# Editing a nanobody against an archaeal acylphosphatase

Our target is an acylphosphatase from Archaea.

Target sequence: MKMKRRVHIKIKGRVQGVFFRVALKEKAKALHIQGWVKNAGDDVEAVFEGENENIKHLLEFCIIGPKGAKVTGIDIDEEAFLDGFTDFTQE

Starting nanobody, numbered sequentially along the chain: QVQLVESGGGLVQAGGSLRLSCAASGFTVDDYNMAWFRRAPGKEREFVAAIYTGIDFTYYTDSVKGRFTISRDHAKNTVSLQMNSLRPEDTAVYYCARSDSWIITPEEESYNYWGQGTRVTVSA

Modelled complex:
């Protein structure tokens, strides 16, 4: 059982121009998750570090997406936890 | 040879419960993203629930959250869907599916292998 995790994700679909990054940053901060979110090509790309259960809640949010978004999939890679962030930033 | 066989469907009164099972052969269920979809009469097949390998993640469509639970059993090499508080709207043929992709997705096109389905009928 992992207490803290780091995941690197790409969110695919109609995910840009719909305030996705703003909504994700707000949800991540509320869940005490650090990392970053940015647009990457046609995707939204992010890294999350934090408590495993909170990361699961944030992933559920990512699948739903904010109003106007249509998420067609999320590519997830787990990475070694580095405790590498102090905040959650939007690019 | 990948094969998925669903069982456990049947007729049940509204408010009742059923447990569906998906027996897998040719692969280990723990190694792949697995999902349940359903097709109601006259409708397109829709996503119900998925269980993601690697990060112990489950995801449900909104209409079944809190009522349905997806799980897998390593020893029996099965994926199950426990369905509680059933409603007439849950009437459908339920399909088990496996994805070759590591992507978490409710999209039908991301699932490569399908069972033949098991029919669930929920009467008022």
């Amino acid at each position: 059982m992992k207490m803290k995790r780091r995941v690197h994700i790409k969110i695919k679909g109609r995910v840009q121009g719909v305030f996705f990054r703003v909504a994700l940053k707000e949800k991540a901060k509320a869940l005490h998750i650090q990392g970053w979110v940015k647009n990457a090509g046609d995707d939204v790309e992010a890294v999350f570090e934090g408590e495993n259960e909170n990361i699961k809640h944030l992933l559920e949010f990512c699948i739903i997406g904010p109003k106007g978004a249509k998420v067609t999939g999320i590519d997830i890679d787990e990475e070694a936890f580095l405790d590498g962030f102090t905040d959650f930033t939007q690019e | 040879q990948v094969q998925l066989v669903e069982s456990g469907g049947g007729l049940v009164q509204a408010g009742g419960s059923l447990r569906l099972s998906c027996a897998a052969s040719g692969f280990t269920v723990d190694d792949y993203n697995m999902a349940w979809f359903r097709r109601a009469p006259g409708k397109e097949r829709e996503f119900v629930a998925a269980i993601y390998t690697g990060i112990d993640f489950t995801y449900y469509t909104d209409s079944v959250k809190g009522r349905f639970t997806i799980s897998r059993d390593h020893a029996k090499n099965t994926v199950s869907l426990q369905m509680n508080s059933l409603r007439p709207e849950d009437t459908a043929v339920y399909y088990c599916a496996r994805s070759d992709s590591w992507i978490i997705t409710p999209e039908e096109e991301s699932y490569n292998y399908w069972g033949q389905g098991t029919r669930v009928t929920v009467s008022a």

Every structure here is computed, and every verdict on binding is a prediction drawn from scoring a modeled interface, not a measurement.

## Phenylalanine 57 to tyrosine, isoleucine 103 to histidine

With these two binder edits, the variant is inferior by the score to the starting design, our reference. Both add polarity, in CDR2 and CDR3 respectively, but neither design is placed reliably on the target, so we have no contacts to compare.

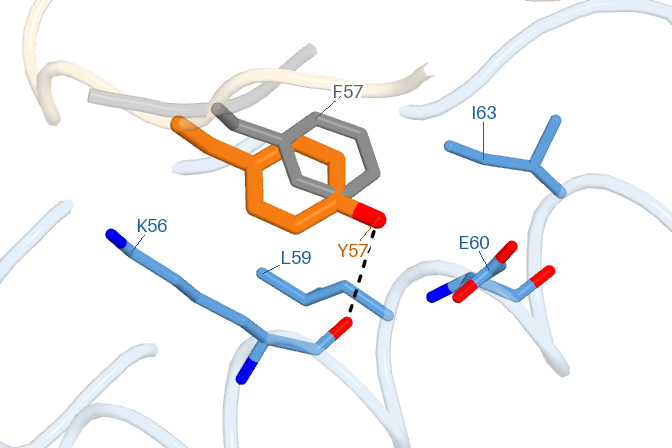
Phenylalanine 57 to tyrosine, with the old side chain gray, the new one orange, and target Lys56, Leu59, Glu60 and Ile63 blue. In every panel, a dashed line is a polar contact in that particular model; the text follows the consensus of the predictions, so the two can differ.

## Aspartate 56 to glutamate

Lengthening this acidic side chain leaves the score about level, and we keep the reference. The charge is the same, and the binder's placement remains uncertain.

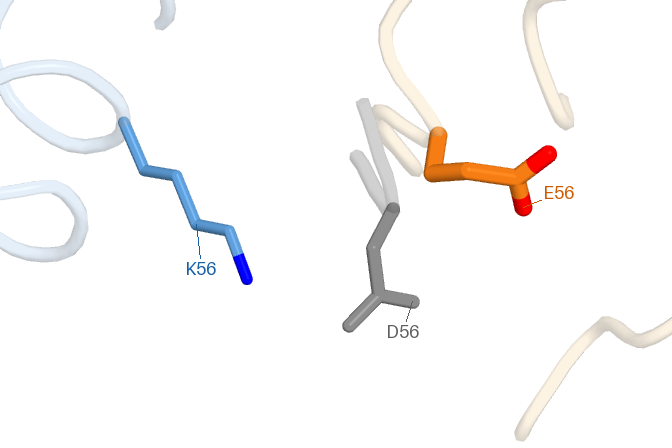
Aspartate 56 to glutamate in the binder, beside target Lys56.

## Phenylalanine 57 to methionine, isoleucine 104 to threonine

By the score, this pair is inferior. We give up an aromatic ring and some hydrophobic bulk, but without a trustworthy complex we cannot say which matters.

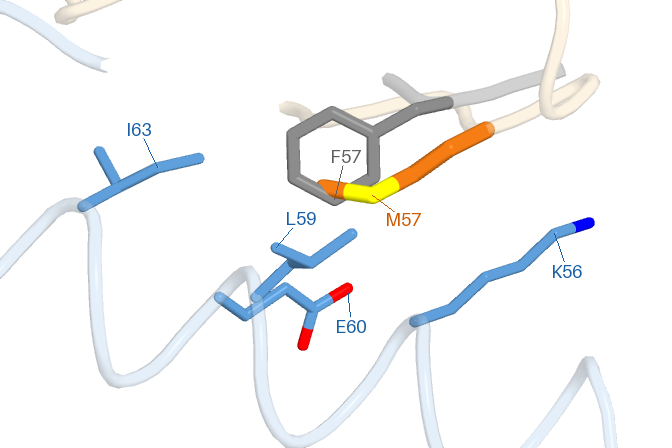
Phenylalanine 57 to methionine, with target Lys56, Leu59, Glu60 and Ile63.

## Isoleucine 55 to valine

Valine here scores as inferior to the reference. It is one carbon smaller, though neither model is settled enough to show a lost contact.

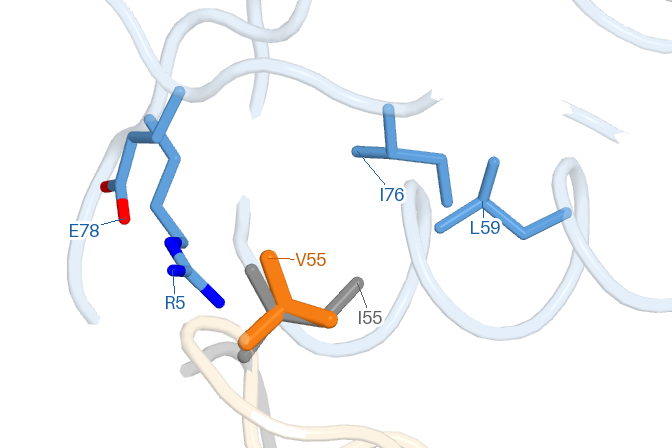
Isoleucine 55 to valine, with target Arg5, Leu59, Ile76 and Glu78.

## Tryptophan 102 to phenylalanine

The smaller aromatic ring scores on a par with the reference, so Trp102 stays in CDR3. We still cannot tell where the binder sits.

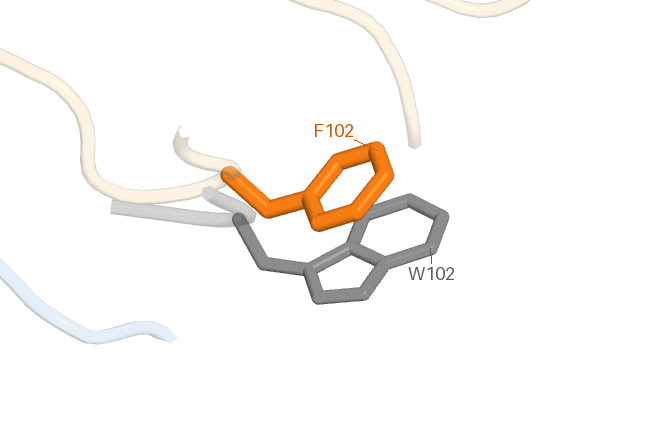
Tryptophan 102 to phenylalanine, with no target residue near enough to draw.

## Isoleucine 55, phenylalanine 57 and tyrosine 59 to tryptophan, tryptophan 102 to isoleucine

Together, these four edits are inferior by the score. Loading CDR2 with large rings yields no dependable interface, so contacts cannot explain the drop.

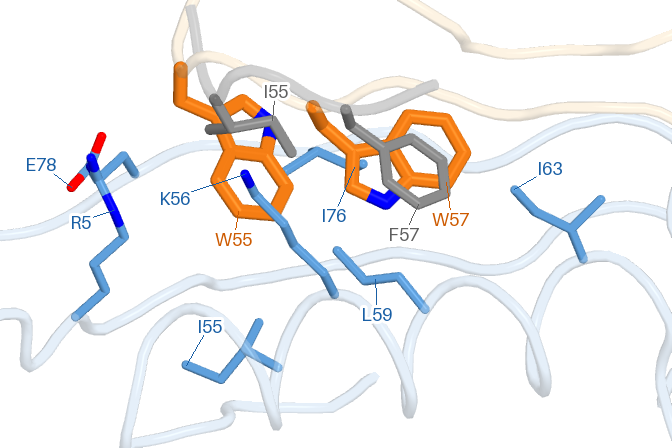
Isoleucine 55 and phenylalanine 57 to tryptophan, with target residues including Arg5, Lys56, Leu59 and Ile63.

## Isoleucine 55 to glutamate

The glutamate variant comes out inferior in score. Perhaps this position prefers a nonpolar side chain, but that is a guess while both placements are uncertain.

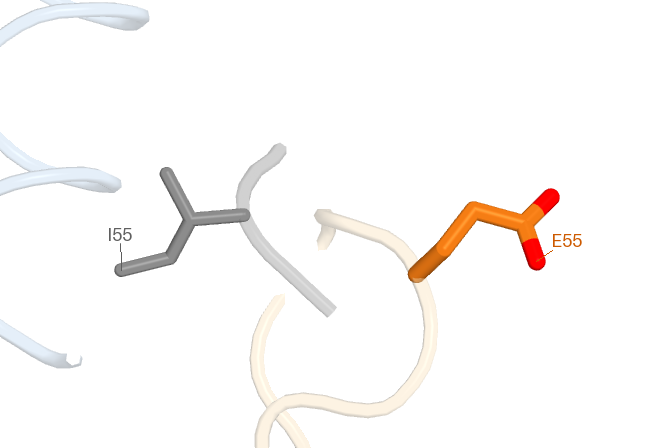
Isoleucine 55 to glutamate, with the old binder overlaid on the new pose and no target residue within drawing range.

## Glycine 54 to valine

Valine makes this variant far superior by the score, and it becomes our reference. Where we had no reliable placement, we now see binder Val54 resting against Ile76, on a target strand. Glycine has no side chain to offer, so the new hydrophobic contact plausibly anchors CDR2. Valine may also stiffen the loop.

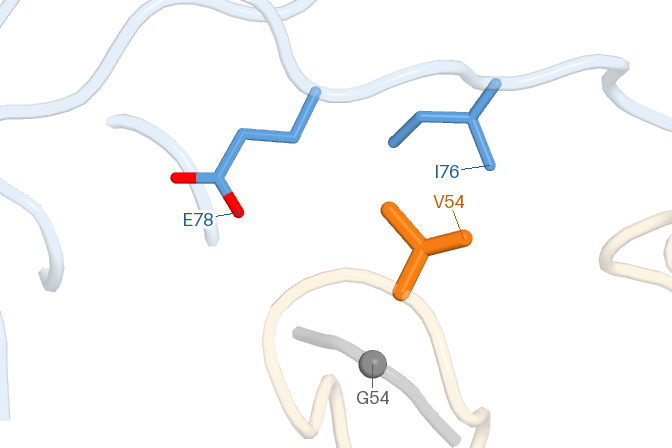
Glycine 54 to valine, with target Ile76 and Glu78.

## Valine 54 to tryptophan, tyrosine 59 to asparagine, isoleucine 103 to valine, threonine 105 to aspartate

This combination is far inferior by the score, and the complex loses its definition. Consider what it disturbs. In the reference, Val54 meets target Ile76, Tyr59 lies against target Glu60 and Ile63, Ile103 touches target Gly73 and Ile74, and Thr105 hydrogen-bonds to the backbone of target Thr72. Any of the four edits could be responsible.

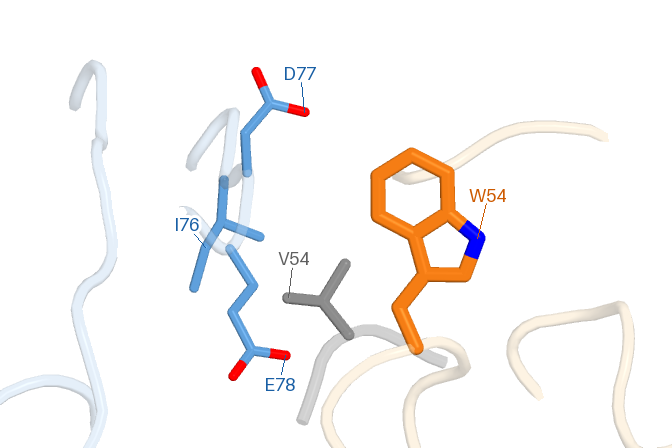
Valine 54 to tryptophan, overlaid on the earlier pose, with target Ile76, Asp77 and Glu78.

## Isoleucine 55 to leucine, proline 106 to threonine

The score rates this pair far superior, and both edits enter the reference. Like the isoleucine, Leu55 nestles against target Arg5, Val7 and Glu78, and its backbone hydrogen-bonds to target Lys56, although packing against that lysine is lost. In CDR3, Thr106 only grazes target Ile63, where proline made firmer contact, while Glu107 gains contact with target Thr72. Leucine may fit better, or removing proline may let the loop resettle; we cannot separate the two.

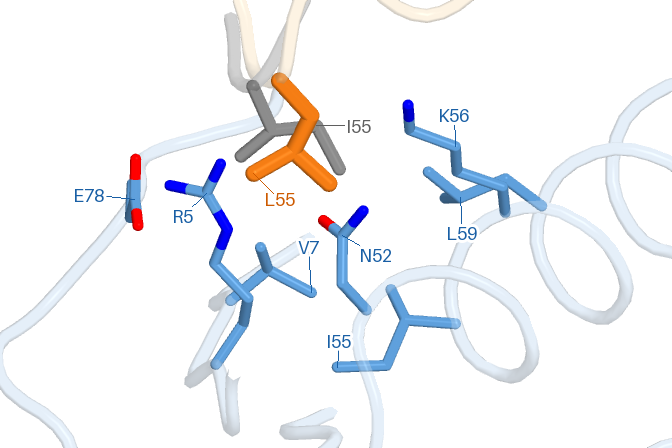
Isoleucine 55 to leucine, with target residues including Arg5, Val7, Lys56 and Glu78.

## Leucine 55 to methionine, tyrosine 59 to lysine, isoleucine 103 to asparagine, glutamate 107 to aspartate

Here we get a far inferior score and no reliable placement. Three packing residues change at once, along with Glu107, which formed a salt bridge to target Lys70. Lost hydrophobic surface is a reasonable suspect, but no edit is isolated.

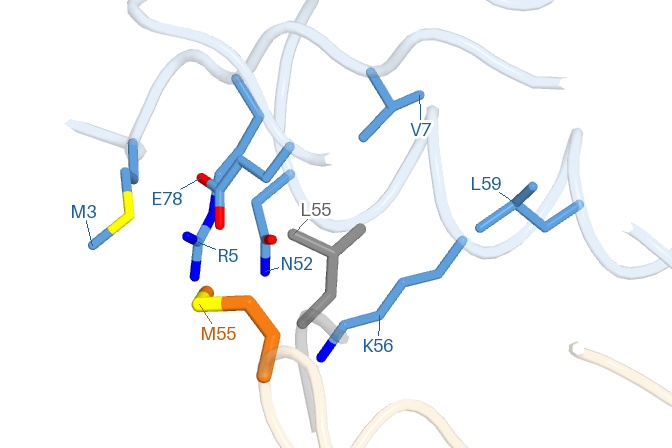
Leucine 55 to methionine, overlaid on the earlier pose, with target residues including Arg5, Val7 and Glu78.

## Valine 54 to isoleucine, tyrosine 59 to phenylalanine, isoleucine 104 to leucine, glutamate 107 to aspartate

These edits roughly tie with the reference, which stays. Ile54 reaches beyond target Ile76 to Asp77 and Glu78, and Phe59 adds target Ile64. Leu104 packs against target Ile74 instead of Ile63, keeping its backbone hydrogen bond to Ile74, and Asp107 preserves the bridge to target Lys70. Elsewhere, binder Lys65 pairs with target Glu60, while Leu55 loses target Val7. Similar side chains seem to rearrange the contacts without net benefit.

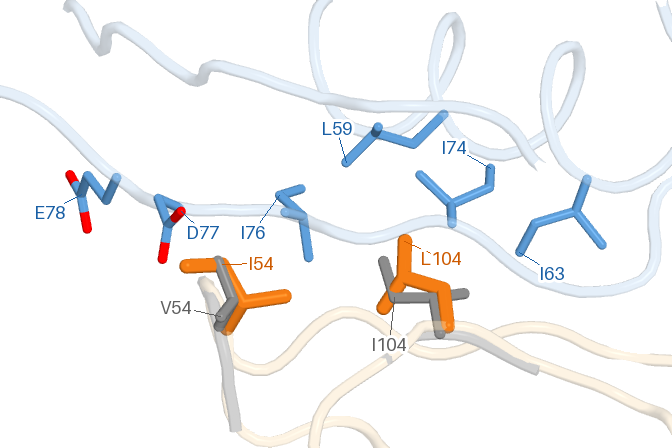
Isoleucine 104 to leucine and valine 54 to isoleucine, with target residues including Ile63, Ile74, Ile76 and Glu78.

## Aspartate 31 to asparagine, tyrosine 52 to phenylalanine, threonine 53 to lysine, isoleucine 103 to glutamate

The score is essentially unchanged, and we adopt none of these. Binder positions 31, 52 and 53 make no lasting target contact before or after. Glu103 still touches target Gly73 and Ile74 and gains a salt bridge to target Lys12, but it puts a negative charge beside target Asp75. Attraction and repulsion may cancel.

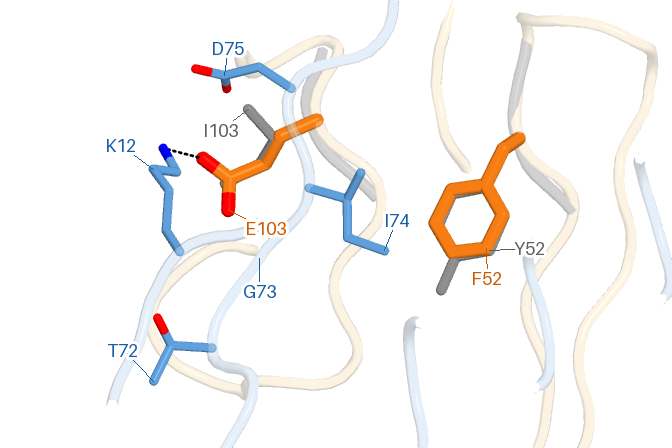
Isoleucine 103 to glutamate and tyrosine 52 to phenylalanine, with target residues including Lys12, Ile74 and Asp75.

## Aspartate 31 to asparagine, threonine 53 to alanine, threonine 105 to serine, glutamate 107 to leucine

This variant scores about even, so the reference holds. Positions 31 and 53 remain without stable contacts, and Ser105 keeps the hydrogen bond to the target's Thr72 backbone. Leu107 still touches that threonine but gives up the bridge to target Lys70, while binder Lys65 gains one to target Glu60.

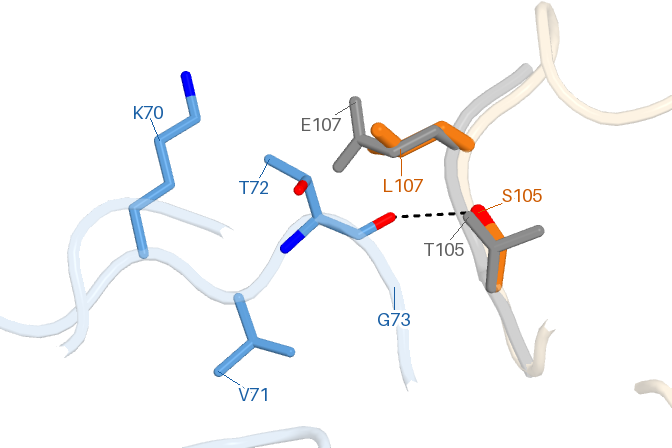
Glutamate 107 to leucine and threonine 105 to serine, with target Lys70, Val71, Thr72 and Gly73.

## Leucine 55 to arginine

Arginine is far inferior by the score, and the binder's position becomes uncertain. Leucine sat against target Arg5, Val7 and Glu78, with Lys56 nearby. A long, positive side chain probably fits poorly there and is repelled by the two basic neighbors.

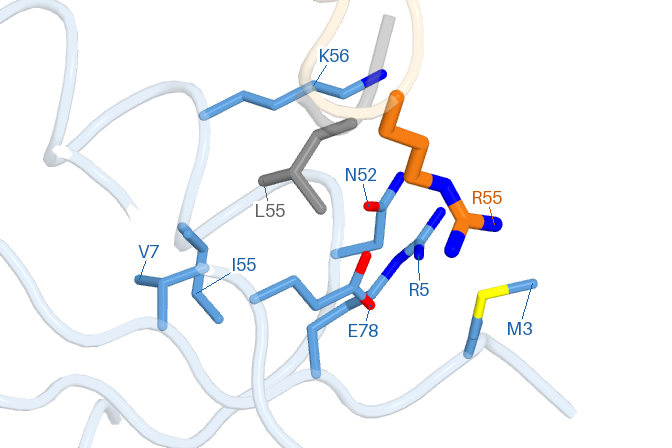
Leucine 55 to arginine, overlaid on the earlier pose, with target residues including Arg5, Val7, Lys56 and Glu78.

## Threonine 105 to serine, glutamate 107 to leucine, serine 110 to alanine, tyrosine 111 to tryptophan

This set is superior by the score, and we carry all four edits forward. Ser105 retains the hydrogen bond to target Thr72, and Leu107 leans on that residue without the bridge to target Lys70. Positions 110 and 111 have no persistent target contact in either design, so contacts do not explain the gain. Recall that the first two edits were part of an even-scoring variant. That hints at a role for Ala110 or Trp111, perhaps in shaping CDR3, although that variant had other edits too.

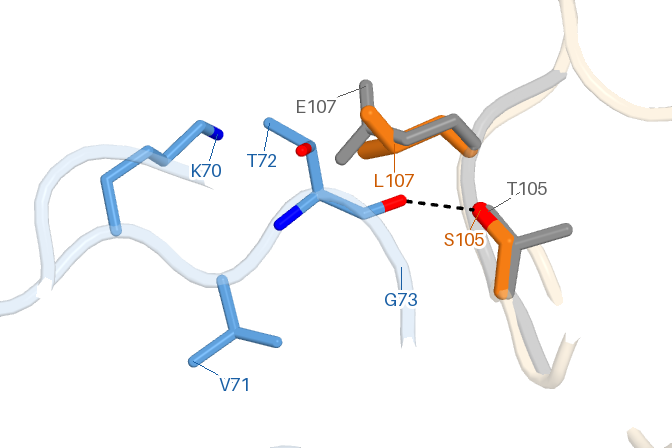
Glutamate 107 to leucine and threonine 105 to serine, beside target Lys70 through Gly73.

## Leucine 55 to serine, serine 105 to threonine

Against the updated reference, this pair scores as far inferior. Ser55 hydrogen-bonds to target Arg5, but loses leucine's packing and the backbone bond to target Lys56. Thr105 keeps its bond to target Thr72 and served in earlier references, so position 55 is the likelier cause.

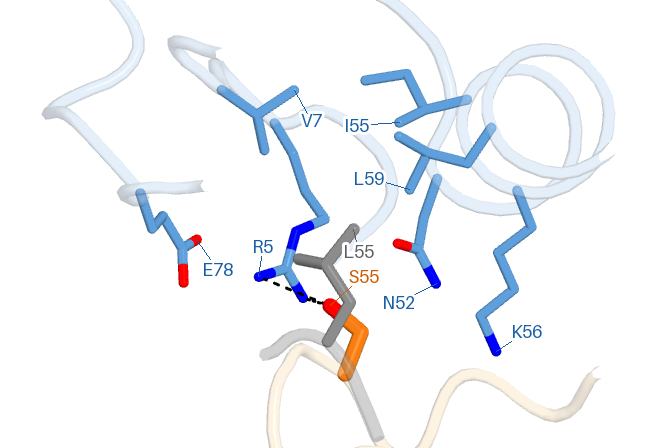
Leucine 55 to serine, with target residues including Arg5, Val7, Lys56 and Glu78.

## Aspartate 31 to asparagine, isoleucine 103 to glutamate

The score hardly moves, and the reference stands. Position 31 again has no regular partner. Where Ile103 touched target Asp75, Glu103 brings a like charge, apparently offsetting its new salt bridge to target Lys12.

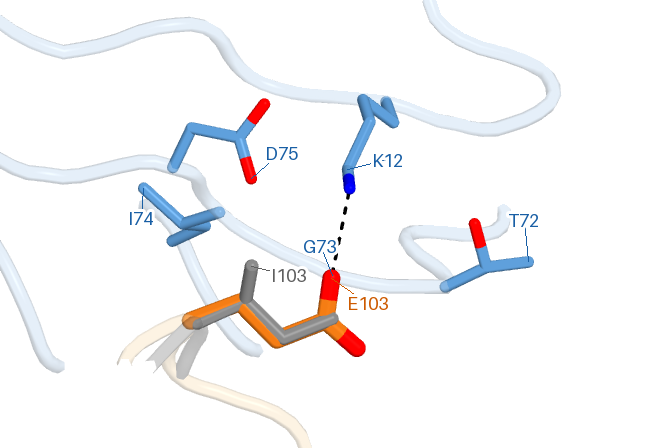
Isoleucine 103 to glutamate, with target Lys12 and Thr72 through Asp75.

## What this target wants from a binder

Our best design carries glycine 54 to valine, isoleucine 55 to leucine, threonine 105 to serine, proline 106 to threonine, glutamate 107 to leucine, serine 110 to alanine and tyrosine 111 to tryptophan. It is far superior to the start by the score, and its interface is confidently predicted.

Final sequence: QVQLVESGGGLVQAGGSLRLSCAASGFTVDDYNMAWFRRAPGKEREFVAAIYTVLDFTYYTDSVKGRFTISRDHAKNTVSLQMNSLRPEDTAVYYCARSDSWIISTLEEAWNYWGQGTRVTVSA

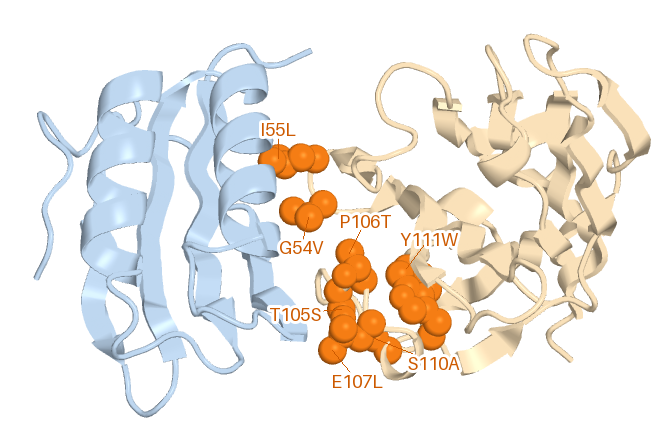
The final complex, with the target pale blue, the binder pale orange, and side chains that differ from the start as orange spheres.

So what do the predictions favor? In CDR2, they favor medium-sized hydrophobic side chains: valine at 54 against target Ile76, our clearest single gain, and leucine at 55 against target Arg5, Val7 and Glu78. Aromatic Phe57 and Tyr59 cover the target helix around Glu60 and Ile63.

In CDR3, they favor an aliphatic residue at 104, touching target Ile76 and pairing backbone to backbone with target Ile74, and a small hydroxyl side chain at 105 for the backbone of target Thr72. Positions 103 and 107 accept either an aliphatic residue or glutamate, and their salt bridges bring no evident advantage.

The predictions argue against glycine at 54, against charged or smaller side chains at 55, and against changing the size or polarity of several packing residues at once.